Interviewer: The target is L-rhamnose mutarotase from Streptomycetaceae: MRVALHTKVRADRVAEYEAAHREVPEELTAAIRAAGVTEWTIWRSGTDLFHLLDVADYPAMIAELEKLPVNTAWQARMAGLLDVAHDYSADGADASLPVVWEL

The starting antibody Fv is: VH: QVQLVESGGGVVQPGRSLRLSCAASGFDLELVIMHWVRQAPGKGLEWVAVIFPDDDETYSVDSVKGRFTISRDNSKNTLFLQMNSLRAEDTAVYYCAKEYFFMSNHPRLTVWGQGTTVTVSS VL: QSVLTQPPSVSAAPGQKVTISCSGSSSISGSSSVSWYQQLPGTAPKLLIYDNIWRRSGIPDRFSGSKSGTSTTLGITGLQTGDEADYYCGTKLSNSGEIVFGGGTKLTVL

The predicted pose of the binder on its target:
């Protein structure tokens, strides 16, 4: 199944966010694949981040990764870079994005 | 096994203080977003406070600002709520809750304690 | 006053279906993501649905979430007596990590 996500990075942390994703731990990427993810791409426009995942079962992946210390550490690092305490305004920023059309 | 256990509730008079504890097991408390949520008798859920892993940044609901302080002791893997100047309207069951942050800024309160009861009365 | 509005109660017979609405103000915006929690009598809340539509792993597919505009809906089909509970929607407020909950909906299975 395909899942589209919209997240935001803090305006002063864009460079750090991009640098962190150049060095994603191999243990984490292996765990993501083992959880059924075959593709995951992140695009950035300003502070907006758009994700497209190809995953067998998204809730199962979420539950599996929650158990793993490497993911907990990574998500703690991401919580310091992402805009998690700011305005979830009317810009259409949803975590999970609906499909509007599919070829 | 992931678990949260609250303690420190009791019956106290208005103006007194209590400190609630939330012992965490099965995960490192310092790496996750933690919340306190309360529920007055016969009422709904009310968010009280949050602590973030990044530099222990905290936020609380306006009605408790200046009176309640969320904190944690990472060496004991324990979350705290220091409640000062207690009022009758603070009477509630207090839950601690673990947020699962996953590339998203929306709350997933995936683990809750059983709650501890605070009663503020004369 | 809650910025998320839920009906105070809903009821239906076993085997039937119900929907529970959760409506936000424009300050919460239509872009807000909603989670749904079940609270069985005498117990802590349990997360059912996150990000409007995703059922938590292990939750029966009788529970579903949907969103239209600023309104989200919890759907429960094939009602069982064990589904009698209070149901809460929750979301993060803009400007903080504060979570706002709806007032709650008591589901009665008659």
């Amino acid at each position: 199944m395909r899942v589209a996500l919209h997240t935001k990075v803090r305006a002063d942390r864009v460079a750090e966010y991009e640098a962190a994703h150049r060095e994603v731990p191999e243990e984490l990427t292996a765990a993501i694949r083992a959880a059924g993810v075959t593709e995951w791409t992140i695009w950035r426009s300003g502070t907006d981040l758009f994700h497209l995942l190809d995953v067998a079962d998204y809730p199962a992946m979420i539950a599996e990764l929650e158990k793993l210390p490497v993911n907990t550490a990574w998500q703690a690092r991401m919580a310091g870079l992402l805009d998690v305490a700011h305005d979830y305004s009317a810009d259409g920023a949803d975590a999970s994005l609906p499909v509007v059309w599919e070829l | 096994q992931v678990q949260l256990v609250e303690s420190g509730g009791g019956v106290v008079q208005p103006g007194r203080s209590l400190r609630l504890s939330c012992a965490a097991s099965g995960f490192d408390l310092e790496l996750v977003i933690m919340h306190w949520v309360r529920q007055a008798p016969g009422k709904g859920l009310e968010w009280v406070a949050v602590i973030f892993p990044d530099d222990d940044e905290t936020y609380s609901v306006d009605s408790v600002k200046g009176r309640f302080t969320i904190s944690r002791d990472n060496s004991k893997n324990t979350l705290f709520l220091q409640m000062n100047s207690l009022r009758a309207e603070d009477t509630a069951v207090y839950y601690c809750a673990k947020e699962y942050f996953f590339m998203s800024n929306h709350p997933r309160l995936t683990v809750w304690g059983q709650g501890t009861t605070v009663t503020v009365s004369s | 006053q809650s910025v998320l509005t839920q009906p105070p109660s809903v009821s239906a017979a076993p085997g039937q279906k119900v929907t529970i609405s959760c409506s936000g103000s424009s300050s919460i915006s239509g872009s807000s993501s909603v989670s749904w929690y079940q609270q069985l009598p005498g117990t802590a809340p349990k997360l059912l649905i996150y990000d409007n539509i995703w059922r938590r792993s292990g939750i029966p597919d009788r529970f579903s979430g949907s969103k239209s505009g600023t309104s989200t809906t919890l759907g429960i089909t094939g009602l069982q007596t064990g589904d009698e509970a209070d149901y809460y929607c929750g979301t993060k407020l803009s400007n903080s990590g504060e979570i706002v909950f709806g007032g709650g909906t008591k589901l009665t299975v008659l």

Designer: All structures and binding outcomes here are a model's predictions, not measurements.

Interviewer: Numbering each chain sequentially, with H: for heavy, L: for light and no prefix for the target, the first step is H:Leu31 to Tyr, H:Tyr100 to Leu and H:Asn105 to Pro. What happens?

Designer: H:Leu31 starts against Thr72, and H:Asn105 against Val84. H:Tyr100, in CDR-H3, lies on Ile62 and Glu66, hydrogen bonding to their backbones and to Asn71. The trio is predicted to diminish binding. H:Tyr31 adds Ala73 and Ala76, and H:Pro105 adds Tyr88, but H:Leu100 loses the hydrogen bonds, while H:Lys98 and H:Thr110 let go of Glu66. Those polar losses probably outweigh the added packing.

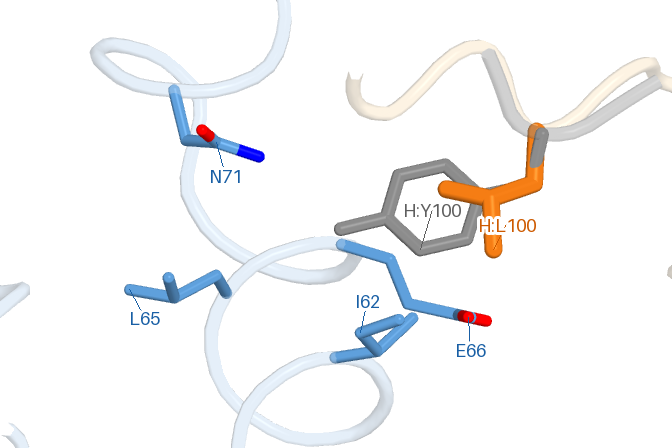
H:Tyr100 to Leu, with the old side chain gray, the new one orange, and target residues Ile62, Leu65, Glu66 and Asn71 blue. Each close-up shows one of several predicted models, with close polar atoms joined by dashes; a bond that most other predictions lack is treated as absent in the text.

Interviewer: What about L:Ser96 to Thr, in CDR-L3?

Designer: The serine has no lasting target contact, and the replacement is level by the score, so the starting design remains the parent. Threonine only grazes Ala85, and a new hydrogen bond from H:Asn105 to the Val84 backbone brings no evident benefit.

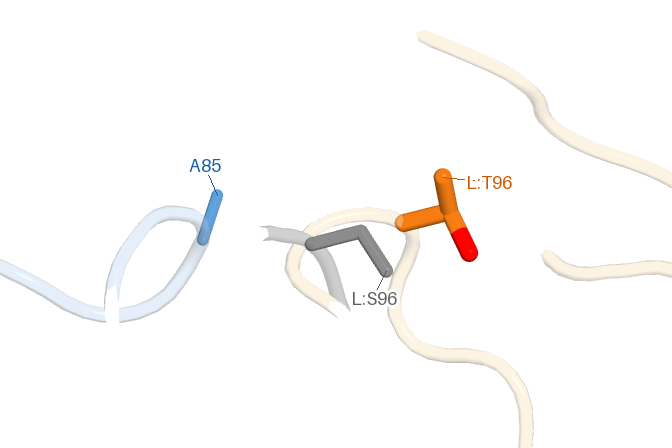
L:Ser96 to Thr, beside target Ala85.

Interviewer: And H:Ile33 to Phe, in CDR-H1?

Designer: The isoleucine makes no consistent contact. This replacement is predicted to boost binding and is carried into the new parent. The ring reaches Ala79, and L:Asn95 gains contact with Ala85, although H:Pro53 leaves Ala76. The larger side chain likely helps by covering a nonpolar patch of helix that isoleucine cannot reach.

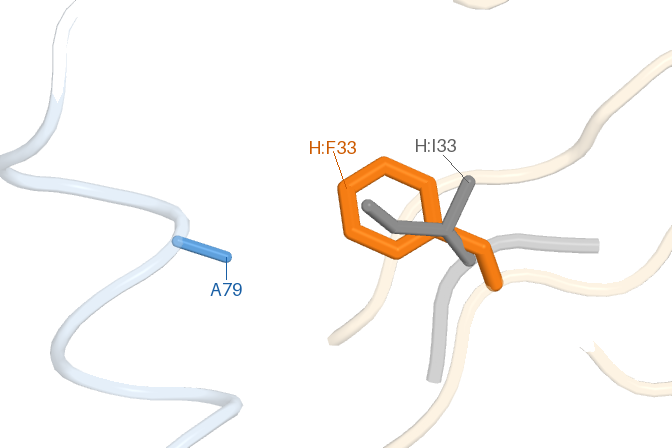
H:Ile33 to Phe, beside target Ala79.

Interviewer: How does H:Phe101 to Pro fare?

Designer: This CDR-H3 ring nestles among Gln75, Met78, Ala79, Leu82 and Val84. The variant underperforms the parent in silico. Proline keeps only Gln75, and although H:Asn105 picks up Ala79, H:His106 loses Ala95. Proline seems too small for this largely hydrophobic patch, and its constrained backbone may also reshape the loop.

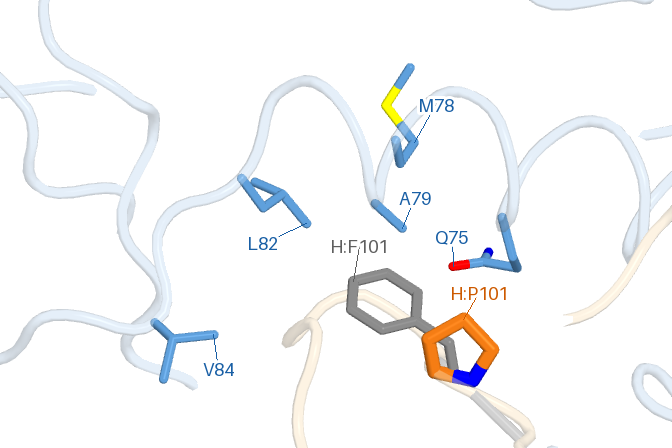
H:Phe101 to Pro, with target Gln75, Met78, Ala79, Leu82 and Val84.

Interviewer: The next step combines H:Leu29 to Val, H:Leu31 to Glu and H:Val32 to Asn. What follows?

Designer: In this parent, H:Leu31 rests on Thr72, Ala73 and Ala76, H:Val32 brushes Thr72, and H:Leu29 has no stable contact. The combination is inferior by the score. H:Glu31 merely skims Pro69, Thr72 and Ala76, while contacts at the other two positions are unchanged. Looser packing at H:31 is a plausible cause.

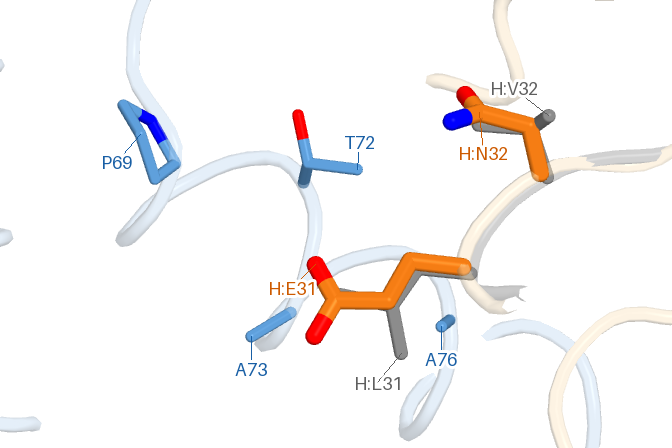
H:Leu31 to Glu and H:Val32 to Asn, near target Pro69, Thr72, Ala73 and Ala76.

Interviewer: And H:Leu31 to Glu alone?

Designer: Taking that same leucine off Thr72, Ala73 and Ala76 gives a design predicted to bind worse. Glutamate holds Thr72 but loses both alanines. Their methyl groups offer a carboxylate no partner, which may explain why this replacement is costly even by itself.

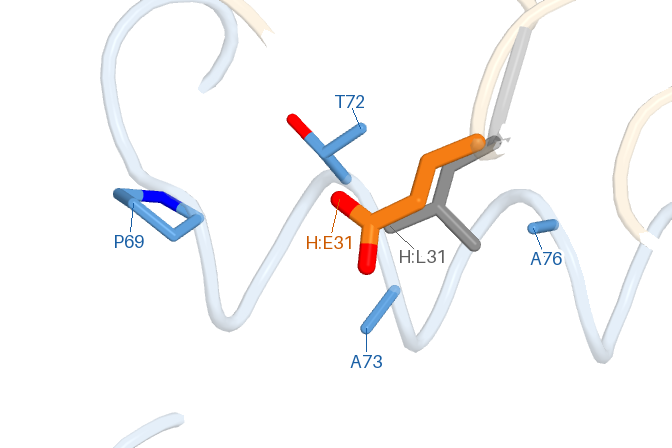
H:Leu31 to Glu, with target Pro69, Thr72, Ala73 and Ala76.

Interviewer: Suppose H:Leu31 to Glu comes with H:Ser104 to Ile and L:Asn95 to Gly?

Designer: Besides the leucine's helix contacts, H:Ser104 lightly touches Thr7 and Ala95, and L:Asn95 sits against Ala85, hydrogen bonding to its backbone. This step underperforms by a wide margin in silico. Yet H:Glu31 keeps all the leucine's partners, H:Ile104 meets Leu5, and L:Gly95 bonds backbone to backbone with Ala85. The contacts do not explain so large a drop, though burying a charge could contribute.

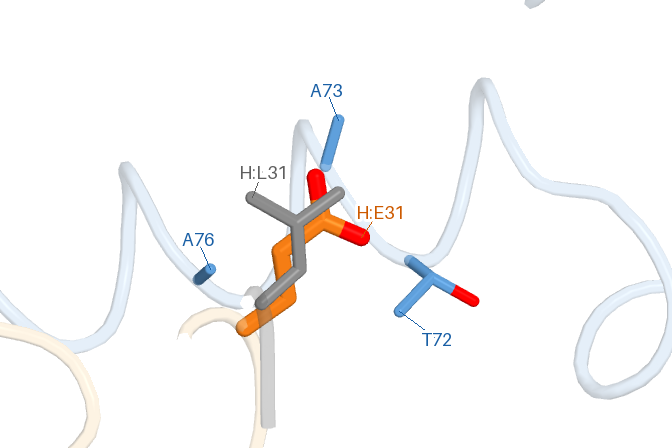
H:Leu31 to Glu, alongside target Thr72, Ala73 and Ala76.

Interviewer: What does L:Ser94 to Pro do?

Designer: That CDR-L3 serine just grazes Ala85. Predicted binding is essentially unchanged, and the parent stays. Proline settles against Asp87 while L:Asn95 loses its packing with Ala85, so one contact may simply offset the other.

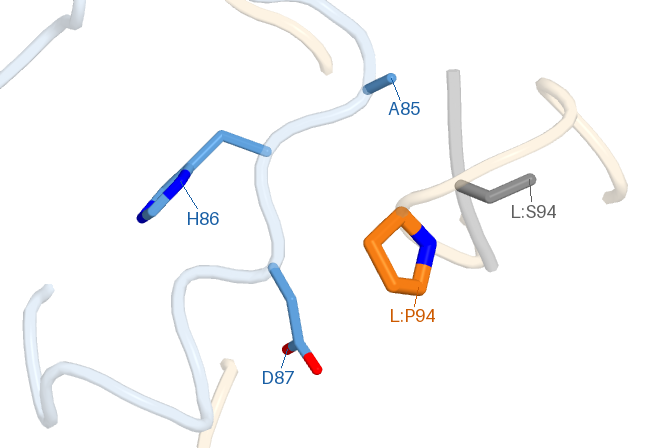
L:Ser94 to Pro, near target Ala85, His86 and Asp87.

Interviewer: How about H:Tyr100 to Asn, H:Thr110 to Pro and L:Ser57 to Gly?

Designer: The tyrosine engages Ile62, Glu66 and Asn71, H:Thr110 touches and hydrogen bonds to Glu66, and L:Ser57 skims Pro59, Ala60 and Ala63. The result is far inferior by the score. The model cannot place the antibody reliably, so there are no new contacts to interpret. Removing two partners of Glu66 together may undo the hold on that helix.

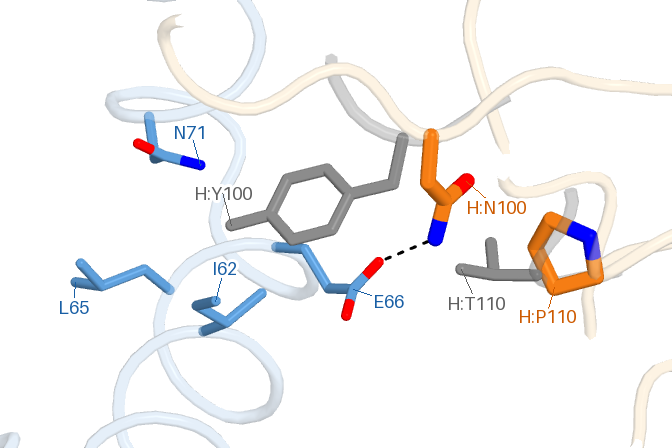
H:Tyr100 to Asn and H:Thr110 to Pro, with target Ile62, Leu65, Glu66 and Asn71.

Interviewer: What comes of H:Met103 to Thr?

Designer: In the parent, this methionine hydrogen bonds to Gln75 through its own backbone. The variant performs about equally in silico and is not kept. Threonine preserves the bond, which needs no particular side chain, and that probably accounts for the tolerance.

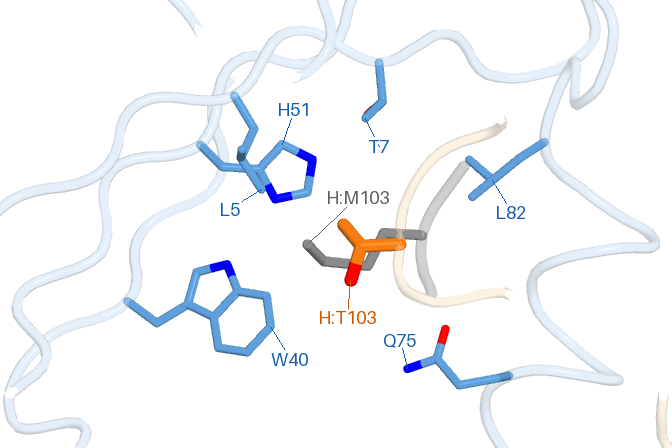
H:Met103 to Thr, amid target Leu5, Thr7, Trp40, His51, Gln75 and Leu82.

Interviewer: And H:Tyr100 to Ile?

Designer: Here only the residue engaging Ile62, Glu66 and Asn71 changes, and that is predicted to diminish binding sharply. Isoleucine retains just the packing with Glu66. H:Lys98 and H:Thr110 both lose that glutamate, and a new salt bridge to it from L:Arg56 does not make up the difference. Tyrosine's long ring and hydroxyl appear to organize a polar network that a short hydrocarbon cannot support.

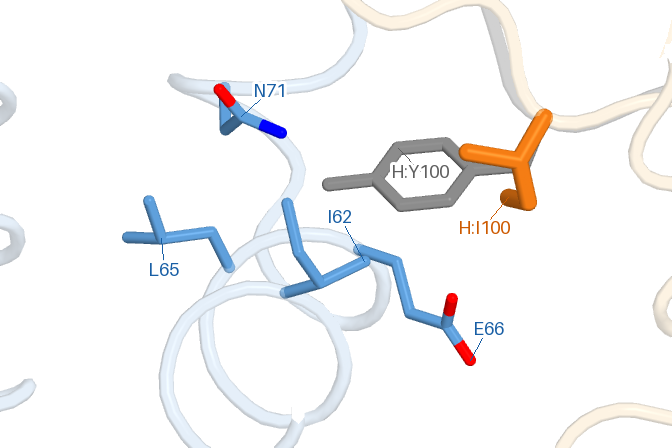
H:Tyr100 to Ile, beside target Ile62, Leu65, Glu66 and Asn71.

Interviewer: What about H:Tyr100 to Arg with H:Met103 to Val and L:Ser57 to Gly?

Designer: These positions supply the tyrosine's network, the backbone bond to Gln75 and the serine's faint contacts around Ala60. The design is predicted to bind far worse. No trustworthy arrangement of the complex emerges, so the cause is uncertain. Given the previous step, I suspect the missing tyrosine: arginine can donate hydrogen bonds, but it is flexible and charged.

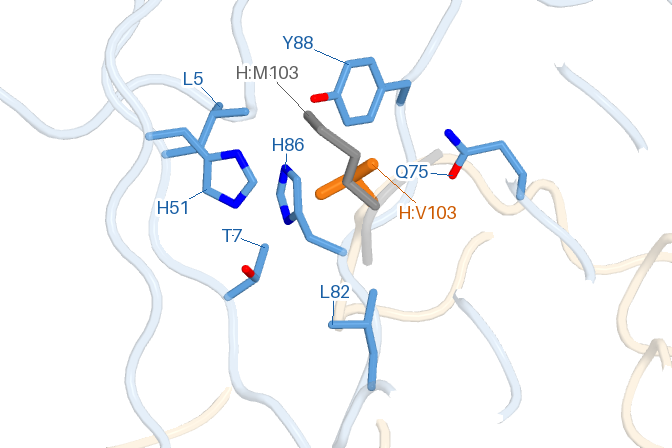
H:Met103 to Val, among target residues including Leu5, His51, Gln75 and Leu82.

Interviewer: How does H:His106 to Phe compare?

Designer: The histidine lies against Tyr88 and Ala95. By the score it is roughly a tie, so the parent stands. Phenylalanine keeps Ala95 but not Tyr88, suggesting that neither this Tyr88 contact nor histidine's polar nitrogens are essential.

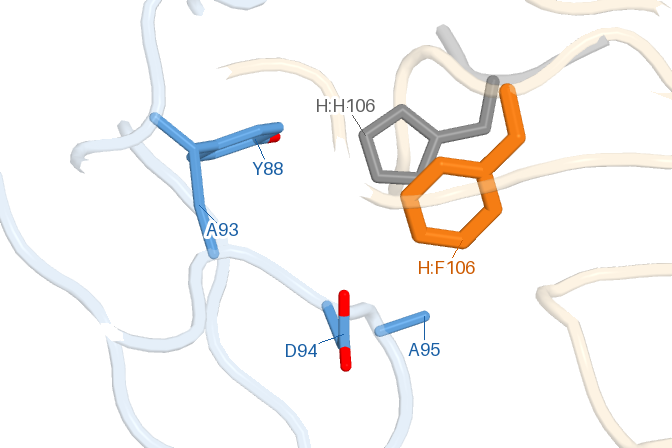
H:His106 to Phe, with target Tyr88, Ala93, Asp94 and Ala95.

Interviewer: What happens with H:Met103 to Leu, H:Asn105 to Pro and L:Ser94 to Pro?

Designer: Beforehand, H:Met103 has its backbone bond to Gln75, H:Asn105 touches Val84, and L:Ser94 brushes Ala85. The combination outperforms in silico, and all three replacements join H:Phe33 in the new parent. H:Leu103 keeps the bond and meets Trp40, H:Pro105 spans Val84 and Tyr88, and L:Pro94 rests on Asp87. L:Ser32 gains a hydrogen bond to the Ala93 backbone, while H:Phe102 loses packing with Gln75 and L:Asn95 with Ala85. Added nonpolar contact and stiffer loops may both help. No single replacement can take the credit, and L:Pro94 alone makes little difference.

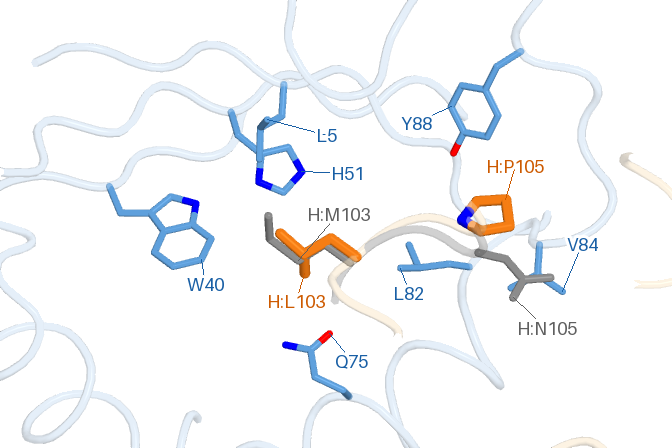
H:Met103 to Leu and H:Asn105 to Pro, with target residues including Trp40, Gln75, Val84 and Tyr88.

Interviewer: From that parent, what of H:Tyr100 to Leu, H:Phe101 to Pro and L:Asn95 to Gly?

Designer: The tyrosine still holds Ile62, Glu66 and Asn71, the phenylalanine fills the patch around Met78, and L:Asn95 now only grazes Ala85. This step is predicted to diminish binding greatly. H:Leu100 keeps only Glu66, H:Pro101 only Gln75, and the H:Lys98 salt bridge disappears. L:Gly95 makes a backbone bond with Ala85, presumably too little to offset losing both rings.

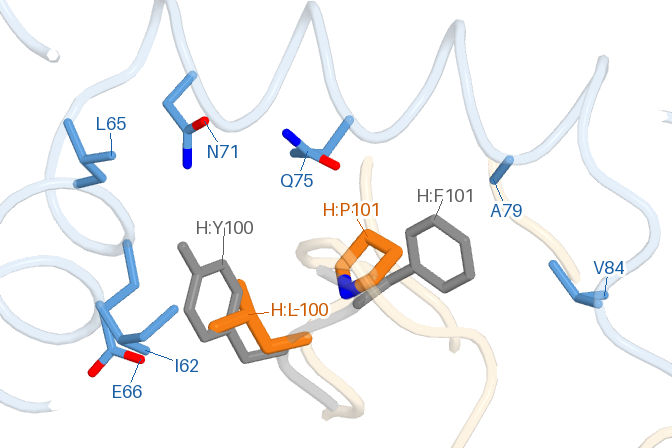
H:Phe101 to Pro and H:Tyr100 to Leu, near target residues including Ile62, Glu66, Asn71, Gln75 and Ala79.

Interviewer: And L:Asp51 to Ser, in CDR-L2?

Designer: The aspartate has only a glancing contact with Ala95. The replacement is markedly inferior by the score. Serine touches and hydrogen bonds to Asp94, and H:His106 trades Tyr88 for Asp94. Meanwhile, the hydrogen bonds from L:Ser32 to Ala93 and from L:Trp54 to Ser96 vanish. The aspartate may position neighboring loops, since its own contact cannot explain so large a loss.

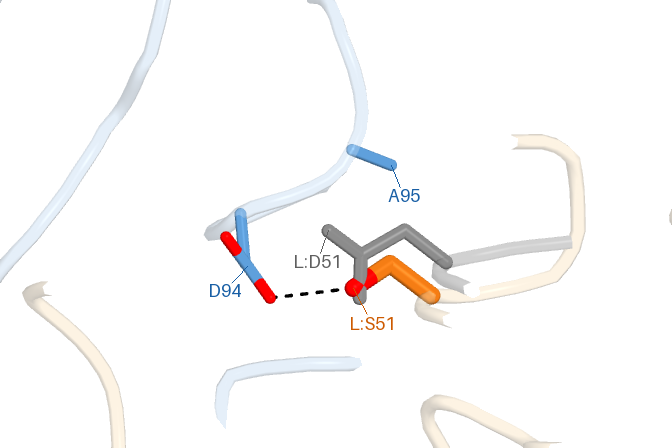
L:Asp51 to Ser, beside target Asp94 and Ala95.

Interviewer: What does H:Phe101 to Pro do by itself in this parent?

Designer: The ring again contacts Gln75, Met78, Ala79, Leu82 and Val84. Without it, the design is predicted to bind much worse. Proline makes no persistent contact, H:His106 loses Tyr88, and L:Ser32 loses its bond to Ala93. The penalty is larger than in the earlier parent, perhaps because a loop already containing H:Pro105 adjusts less easily.

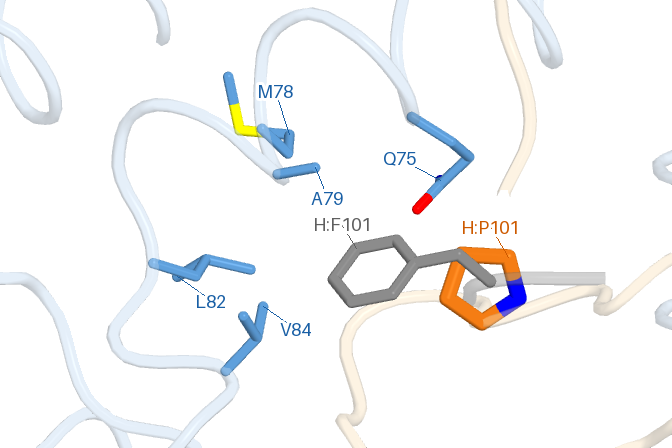
H:Phe101 to Pro, among target Gln75, Met78, Ala79, Leu82 and Val84.

Interviewer: Which design is best overall?

Designer: The one carrying H:Ile33 to Phe, H:Met103 to Leu, H:Asn105 to Pro and L:Ser94 to Pro. It has a confidently modelled interface and is predicted to bind far better than the start. Its sequence is: VH: QVQLVESGGGVVQPGRSLRLSCAASGFDLELVFMHWVRQAPGKGLEWVAVIFPDDDETYSVDSVKGRFTISRDNSKNTLFLQMNSLRAEDTAVYYCAKEYFFLSPHPRLTVWGQGTTVTVSS VL: QSVLTQPPSVSAAPGQKVTISCSGSSSISGSSSVSWYQQLPGTAPKLLIYDNIWRRSGIPDRFSGSKSGTSTTLGITGLQTGDEADYYCGTKLPNSGEIVFGGGTKLTVL

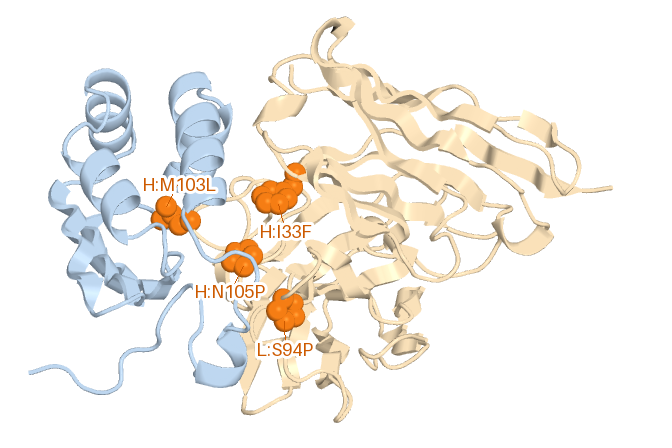
The whole final complex, with the target pale blue, the binder pale orange and side chains that differ from the start as orange spheres.

Interviewer: So what does this target want from a binder?

Designer: The predictions favor an aromatic core in CDR-H3. Tyrosine at H:100 combines packing with hydrogen bonds around Ile62, Glu66 and Asn71, supported by H:Lys98 and H:Thr110 on Glu66. Phenylalanine at H:101 covers the hydrophobic patch around Met78 and Leu82. H:Phe102, against Trp40, Met61 and Ile62, and L:Trp54, against Met1, Val3, Tyr58 and Pro59, also look central, though no step tests them.

Around that core, they favor phenylalanine at H:33 to reach Ala79, nonpolar leucine at H:31, and aspartate at L:51. Leucine at H:103 and prolines at H:105 and L:94 are favored as a set, while H:103, H:106 and L:96 each tolerate the single replacement tried. They argue against replacing H:Tyr100, or putting proline at H:101, glutamate at H:31 or serine at L:51. Extra contacts seem to pay only while the central rings and their surrounding hydrogen bonds stay in place.